Target, 8-oxo-dGTP diphosphatase from an unclassified Candidatus Omnitrophota (possibly one domain of it): MKPHLDVVAGLIKQGDKILISQRKENDTFGLLWEFPGGKIEEGESLEEALKREIKEELGVEIKSKKLIHTFEDETEKLKITVYLLEGEITKGKLQALECNNFAMVSLEKLKEFELAPVDKKILHFLQCNYKATPPEEN
Binder, the starting nanobody: QVQLAESGGGLVQPGGSLRLSCSASGGIFSSYVMGWYRQAPGKQRELVASISSGLPIRTNYADSVKGRFTISRDNVEKRVYLEMNNLKPEDTAVYYCNAINLRRDYWGQGTQVTVSS

A model of the two together, with the target as the first chain:
């Protein structure tokens, strides 16, 4: 039996690009990349939690959309549930406030980044279920 | 850094009750799943109870303590508690407070609980 951690993560898009952030060196899985997010505080909806975490970590405001999918994972010490929500940046300029770095990258290029373990499951899900939007007519 | 300090252990008769407390200092307490583990002589450390950092609120209990032990937390005072009722000799162990998230894993020094007539 293991303690259970629940977190939100954002599929935060701008056009074809997806926002990822890099963990600080001294954190567990330091310098690995992740879909940004974090804890859910008492009294928050999933959307409120994601908005707060993105503003704290990256300094921007987002419009959070509905839950896309829920991921279950397990480490030697923890059971983990990740609630993946869709979002868009609405205001502000990206800053690395609580992370080492950030990037806006296409879905295809995400596989070139060293992702944290649970974020690899998210990427696999996106590759199987999310396709590039067809170009609009010229 | 987070530092954890347990208190409330002691000697109690079978059927008695104890309340363990764990105070946390440093770090962001609300970002951790809090837990109580115990280790009896000659045995491995085992999870007794855990309580999540936020929503959904999740508690887990070892089968051997369900209905007798209750975990709770106070995020304002940065404390976690274990209410232990109807104690049995097999509950005798050193009890450890634990704080864990995806980034860190912290342990207290432990408090002895002895259930003996």

Numbering runs sequentially along each chain. The site on the target mixes grease and charge. Strand residues L5, V7, L78 and I80 offer hydrophobic surface, with P3 beside them. Around these lie acids (D6, D27, E34, E41, E53, E56, E57) and a few bases (R23, K39, K77). The nanobody meets this surface with all three CDR loops and some framework residues. Structures and outcomes here are all computed, not measured, so experiments could tell a different story.

Each round tries one or two changes on the best design so far, called the template.

### Round 1: positions 58 and 103

The changes were R to K at position 58, in CDR2, and R to M at position 103, in CDR3. The binder's R58 packed against the target's H4 and D6 and formed a salt bridge with D6. Its R103 made salt bridges with D27 and E34 and shared backbone hydrogen bonds with T28.

It seems that this variant was predicted to bind the target much less strongly than the template, which stayed as it was. The model gave no reliable placement for the new side chains. One likely factor is that methionine has no charge to offer D27 and E34, but the pair was not tested separately.

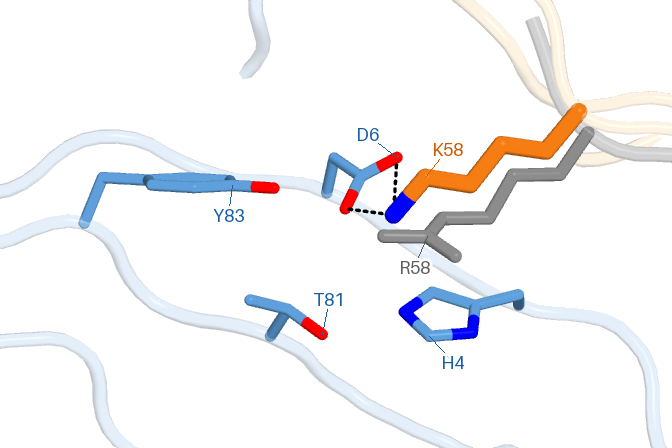
Close-up of R to K at position 58, with the old side chain in gray, the new one in orange and the target's H4, D6, T81 and Y83 in blue. These views use one predicted model apiece and draw its polar contacts as dashes; a bond that most other predictions lack is treated as absent in the text.

### Round 2: position 56

The change was P to R at position 56, in CDR2. The binder's P56 rested against the target's D6 and Y83.

The thing to know about P to R at position 56 is that it strengthened the predicted interaction with the target, and it was carried into the template. R56 formed a salt bridge with D6 and a hydrogen bond to Y83, while the neighbouring L55 now packed on D6, I40 and L46. The likely reason is charge: arginine can pair with an acid, and proline cannot. The gain came even though R103 lost some of its modelled contacts.

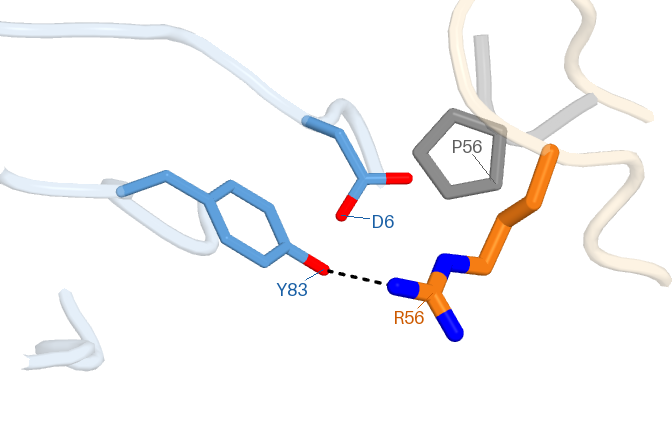
Close-up of P to R at position 56, with the target's D6 and Y83.

### Round 3: positions 30 and 102

The changes were S to L at position 30, in CDR1, and L to S at position 102, in CDR3. S30 came no closer than a glancing approach to the target's E42, while L102 packed against L5, V7 and I80.

Annotation for the pair: predicted to be strongly affinity-reducing. The template was kept. L30 found no lasting partner, and S102 kept only a hydrogen bond from its backbone to R23. Serine is probably too small and polar to replace leucine's hydrophobic packing, though L30 may have contributed to the loss.

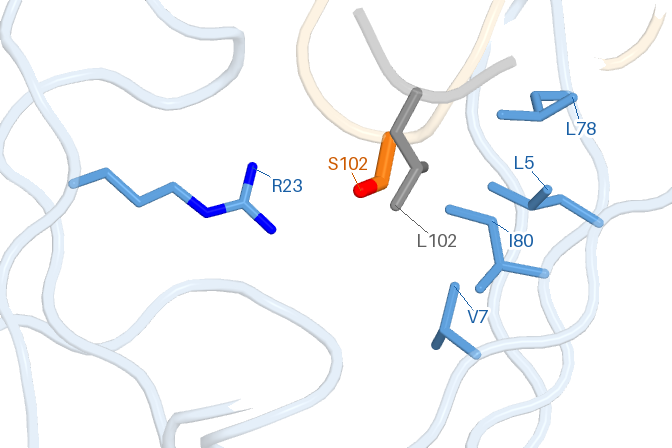
Close-up of L to S at position 102, with the target's L5, V7, R23, L78 and I80.

### Round 4: positions 30 and 102

The changes were S to K at position 30 and L to I at position 102. The old residues were those of the previous round: S30 near E42, and L102 against L5, V7 and I80.

The predicted outcome of this pair was a loss of binding to the target, and the template did not change. K30 lay against E41, and I102 held on to I80 but not to L5 or V7. That reduced packing may have cost something. The contacts do not fully explain the result, since R103 gained salt bridges with E34 and E57.

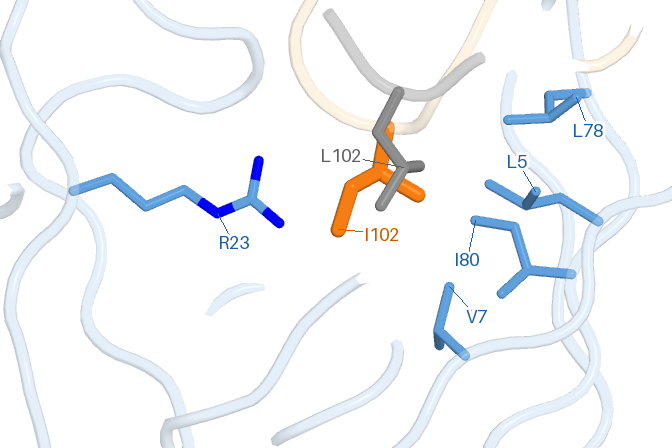
Close-up of L to I at position 102, with the target's L5, V7, R23, L78 and I80.

### Round 5: positions 50 and 55

The changes were S to V at position 50 and L to F at position 55, both in CDR2. S50 sat against the target's P3, and L55 packed on D6, I40, L46 and Y83.

With both in place, the binder was predicted to underperform the template by a wide margin, so neither was kept. Neither new side chain could be placed with confidence. Both are larger than what they replaced, so crowding is a plausible cause.

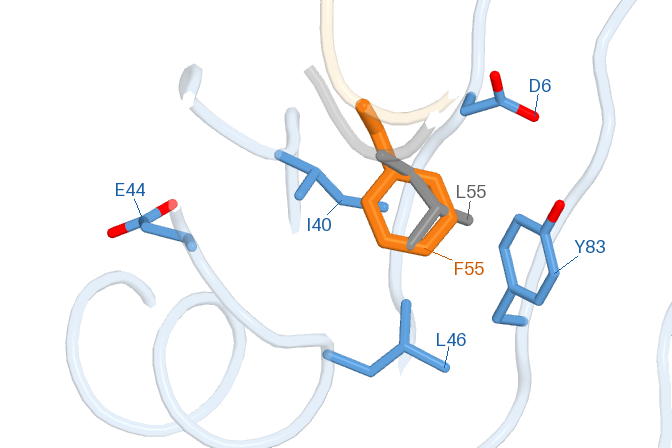
Close-up of L to F at position 55, with the target's D6, I40, E44, L46 and Y83.

### Round 6: positions 31 and 50

The changes were S to W at position 31, in CDR1, and S to M at position 50. S31 packed on the target's K39, and S50 on P3.

The double variant was predicted to bind the target much worse, and the template stood. The model again gave no trustworthy pose. Both changes swapped a small serine for something far bulkier, which may not have fitted, but this round cannot say which mattered more.

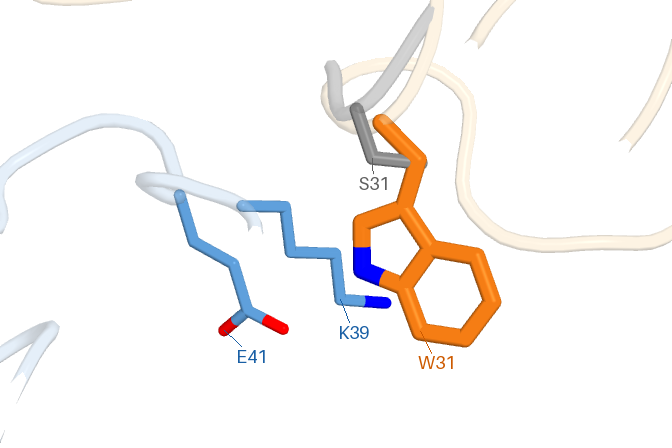
Close-up of S to W at position 31, laid onto the earlier design's pose, with the target's K39 and E41.

### Round 7: position 58

The change was R to Y at position 58. R58 packed on the target's H4 and D6 and paired with D6 through a salt bridge.

It seems that this variant was predicted to bind the target about as strongly as the template, which was retained. Y58 still packed on H4 and D6, with a hydrogen bond to D6 in place of the salt bridge. Tyrosine's polar hydroxyl and its size probably made up for the missing charge.

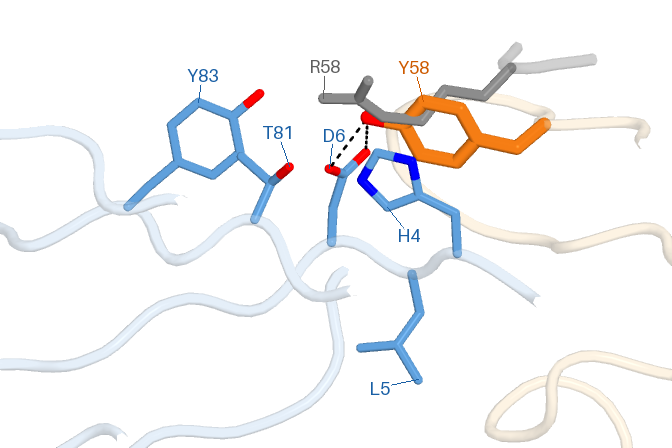
Close-up of R to Y at position 58, with the target's H4, L5, D6, T81 and Y83.

### Round 8: positions 58 and 100

The changes were R to G at position 58 and I to A at position 100, in CDR3. R58 had its packing and salt bridge at D6, and I100 packed on the target's P3, K77 and L78.

The thing to know about this pair is that it greatly weakened the predicted interaction with the target. The template remained. No dependable pose emerged. Both changes cut side chains back, so lost packing and lost charge are the likely reasons, in unknown proportion.

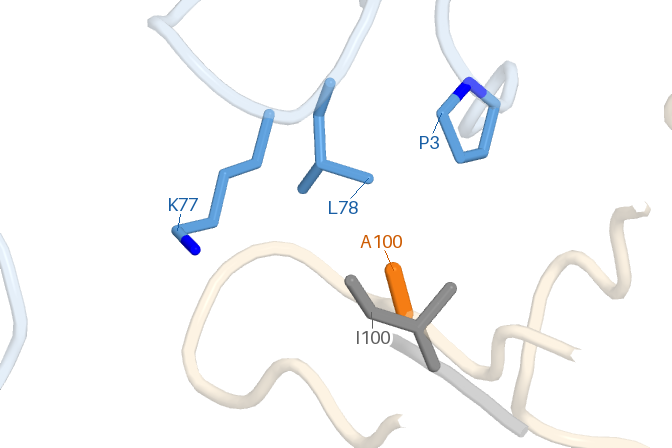
Close-up of I to A at position 100, with the target's P3, K77 and L78.

### Round 9: position 102

The change was L to I at position 102, this time alone. L102 packed on the target's L5, V7 and I80.

Annotation for L to I at position 102: predicted to be affinity-neutral. The template was left as it was. I102 kept its packing on I80 only, while R103 regained a salt bridge with E34, which may have balanced the loss. Set beside round 4, this suggests that K30, or its combination with I102, accounted for the poorer result there.

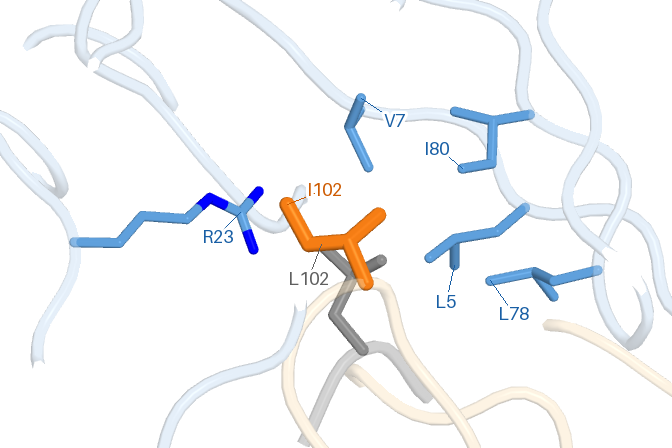
Close-up of L to I at position 102 alone, with the target's L5, V7, R23, L78 and I80.

### Round 10: position 50

The change was S to I at position 50. S50 packed on the target's P3.

The predicted outcome of S to I at position 50 was a large loss of binding to the target, and the serine stayed. The model could not settle the new residue. Since this change stood alone, it suggests that position 50 has little room for a bulkier side chain, in line with the failures of V50 and M50 in their pairs.

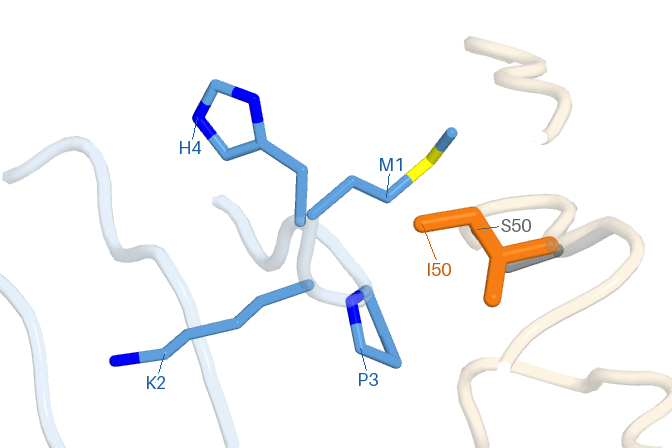
Close-up of S to I at position 50, laid onto the earlier design's pose, with the target's M1, K2, P3 and H4.

### Round 11: position 55

The change was L to I at position 55. L55 packed on the target's D6, I40, L46 and Y83.

With I at position 55, the binder was predicted to underperform the template, and the change was dropped. I55 still touched I40, L46 and Y83 but no longer D6, and the adjacent R56 lost both its salt bridge with D6 and its hydrogen bond to Y83. Isoleucine is as greasy as leucine but differently shaped, so shape seems to matter here.

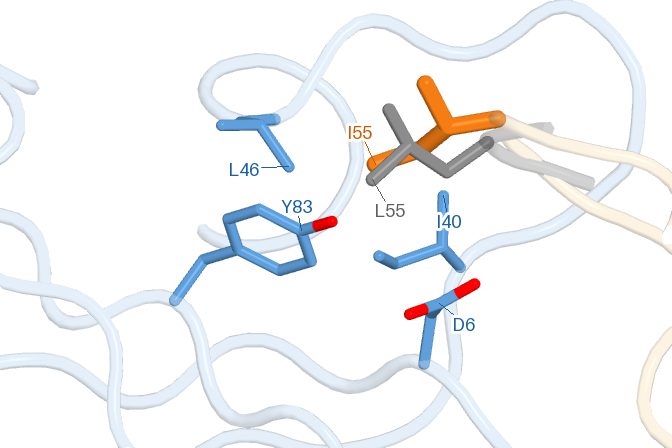
Close-up of L to I at position 55, with the target's D6, I40, L46 and Y83.

### Round 12: positions 33 and 55

The changes were V to L at position 33, in CDR1, and L to D at position 55. V33 packed on the target's P3 and L5, and L55 on D6, I40, L46 and Y83.

The double variant was predicted to bind the target much worse, leaving the template in place. No clear pose came back. An aspartate at position 55 would bring negative charge towards D6 and give up hydrophobic packing, a plausible cause, though L33 cannot be cleared.

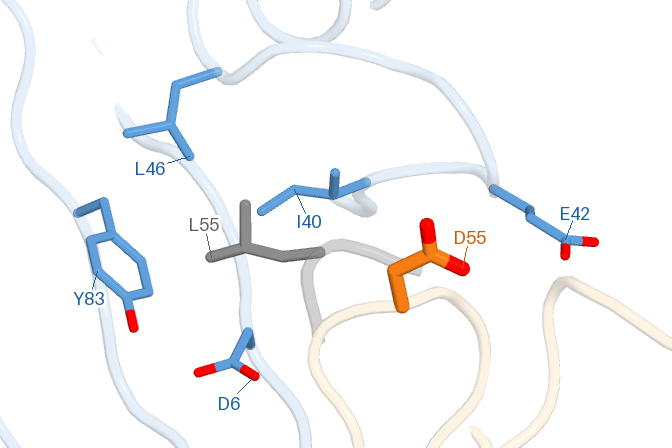
Close-up of L to D at position 55, laid onto the earlier design's pose, with the target's D6, I40, E42, L46 and Y83.

### Round 13: positions 52 and 103

The changes were S to V at position 52, in CDR2, and R to K at position 103. S52 made only slight contact with the target's H4. In this model of the template, R103 did little more than approach the target's E98.

It seems that this variant was predicted to bind the target more strongly than the template, and both changes were carried forward. V52 lay near H4, L5 and K39 without packing firmly, whereas K103 packed on D27 and shared backbone hydrogen bonds with T28. A positive side chain beside the acidic D27 makes sense, but the two contributions cannot be separated.

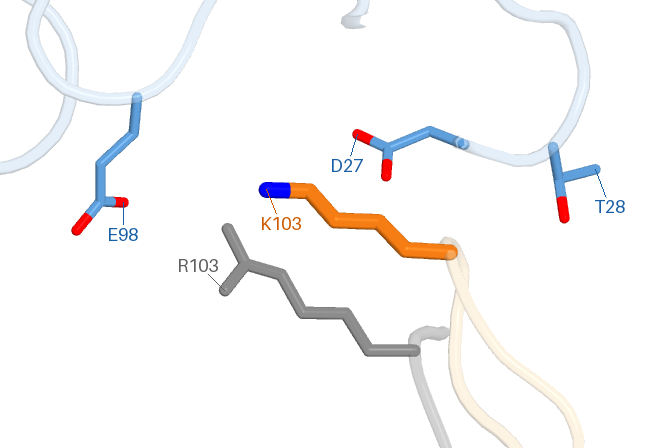
Close-up of R to K at position 103, with the target's D27, T28 and E98.

### Round 14: positions 31 and 102

The changes were S to K at position 31 and L to D at position 102. S31 just brushed the target's K39 and E41. L102 packed on L5, V7 and I80, with a backbone hydrogen bond to R23.

The thing to know about this pair is that it strengthened the predicted interaction with the target, and both changes entered the template. K31 formed salt bridges with E41, E53 and E56. D102 gave up some packing but formed a salt bridge with R23, and K103 now reached E34 and E57. Opposite charges placed together are the likely reason, with credit shared between the changes.

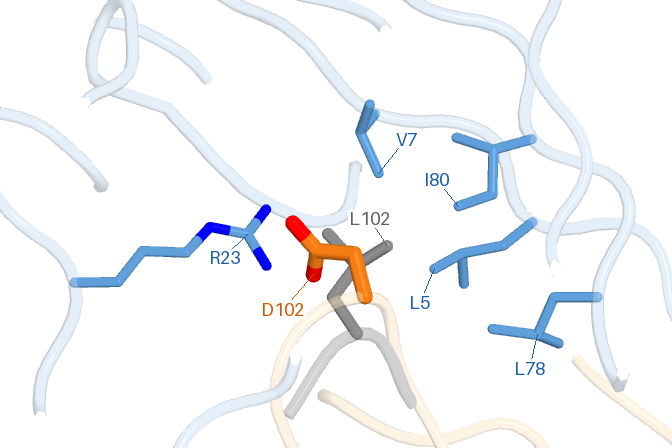
Close-up of L to D at position 102, with the target's L5, V7, R23, L78 and I80.

### Round 15: positions 55 and 102

The changes were L to A at position 55 and D to N at position 102. L55 packed on the target's D6, I40 and Y83, while D102 held its salt bridge with R23 and packed on L5.

Annotation for the pair: predicted to be strongly affinity-reducing. Neither was adopted. A55 made no stable contact, and R56 lost its salt bridge with D6. N102 packed on L5 and V7 but, being uncharged, could not keep the salt bridge with R23. Lost packing and lost charge probably both played a part.

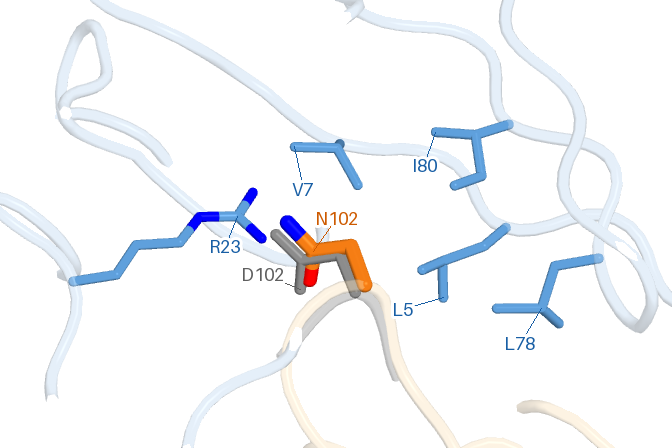
Close-up of D to N at position 102, with the target's L5, V7, R23, L78 and I80.

### Round 16: positions 58 and 104

The changes were R to Y at position 58 and R to K at position 104, in CDR3. R58 packed on and hydrogen-bonded to the target's H4 and made a salt bridge with D6. R104 packed on D27 and formed a salt bridge with it.

The predicted outcome of this pair was no real change in binding to the target, so the template was not replaced. Y58 packed on H4 and hydrogen-bonded to D6, and K104 repeated R104's contacts with D27. Similar chemistry at both positions probably explains the tie.

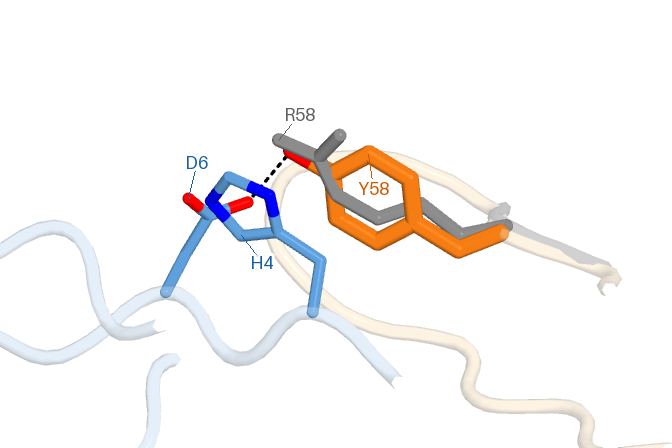
Close-up of R to Y at position 58 in the later template, with the target's H4 and D6.

### Round 17: position 54

The change was G to K at position 54, in CDR2. G54 only skimmed the target's surface around K39, I40, E41, E42 and G43.

With K at position 54, the binder was predicted to underperform the template by a wide margin, and the glycine stayed. K54 did form a salt bridge with D6, but L55 lost its packing on D6 and I40, and K31 lost its salt bridge with E41. A long side chain in place of glycine probably disturbed its neighbours more than its own charge could repay.

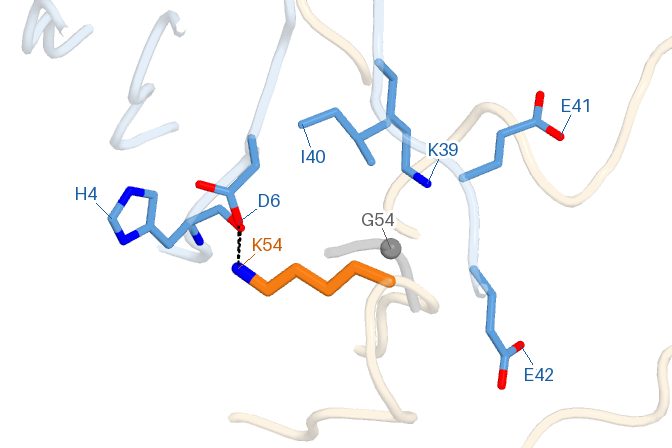
Close-up of G to K at position 54, with the target's H4, D6, K39, I40, E41 and E42.

### What this target wants from a binder

The overall best was the round 14 design, with K31, V52, R56, D102 and K103. It was predicted to bind far better than the starting nanobody.

Final design: QVQLAESGGGLVQPGGSLRLSCSASGGIFSKYVMGWYRQAPGKQRELVASIVSGLRIRTNYADSVKGRFTISRDNVEKRVYLEMNNLKPEDTAVYYCNAINDKRDYWGQGTQVTVSS

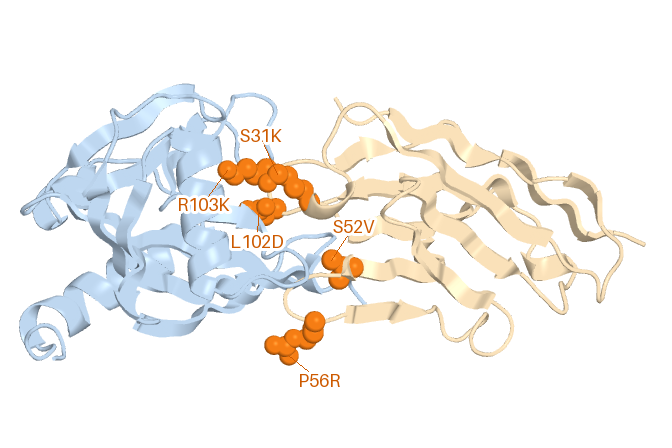
The whole final complex, with the target in pale blue, the binder in pale orange and the side chains that differ from the start as orange spheres.

The predictions favor matching charge to charge around a modest greasy core. Positive side chains suit the binder's positions 31, 56 and 103, which face the target's acids. Of these, only R56 was tested alone; K31 and K103 each arrived with a partner. Position 104 also faces an acid, D27, and either R or K seems to serve. At position 58, R and Y look interchangeable.

Position 102 has two apparent routes: a greasy L or I against the strands, or D paired with R23. The small, uncharged S and N appeared only in losing pairs.

Position 55 should stay leucine: I alone was worse, and F, D and A all sat in pairs that fell far behind. Position 50 should stay small, and position 54 should stay glycine. V33 and I100 seem worth keeping for their hydrophobic contacts, though each was changed only alongside another residue.

Above all, avoid bulk where the fit is close, and don't judge a change by its new salt bridge alone: K54 gained one and still lost ground.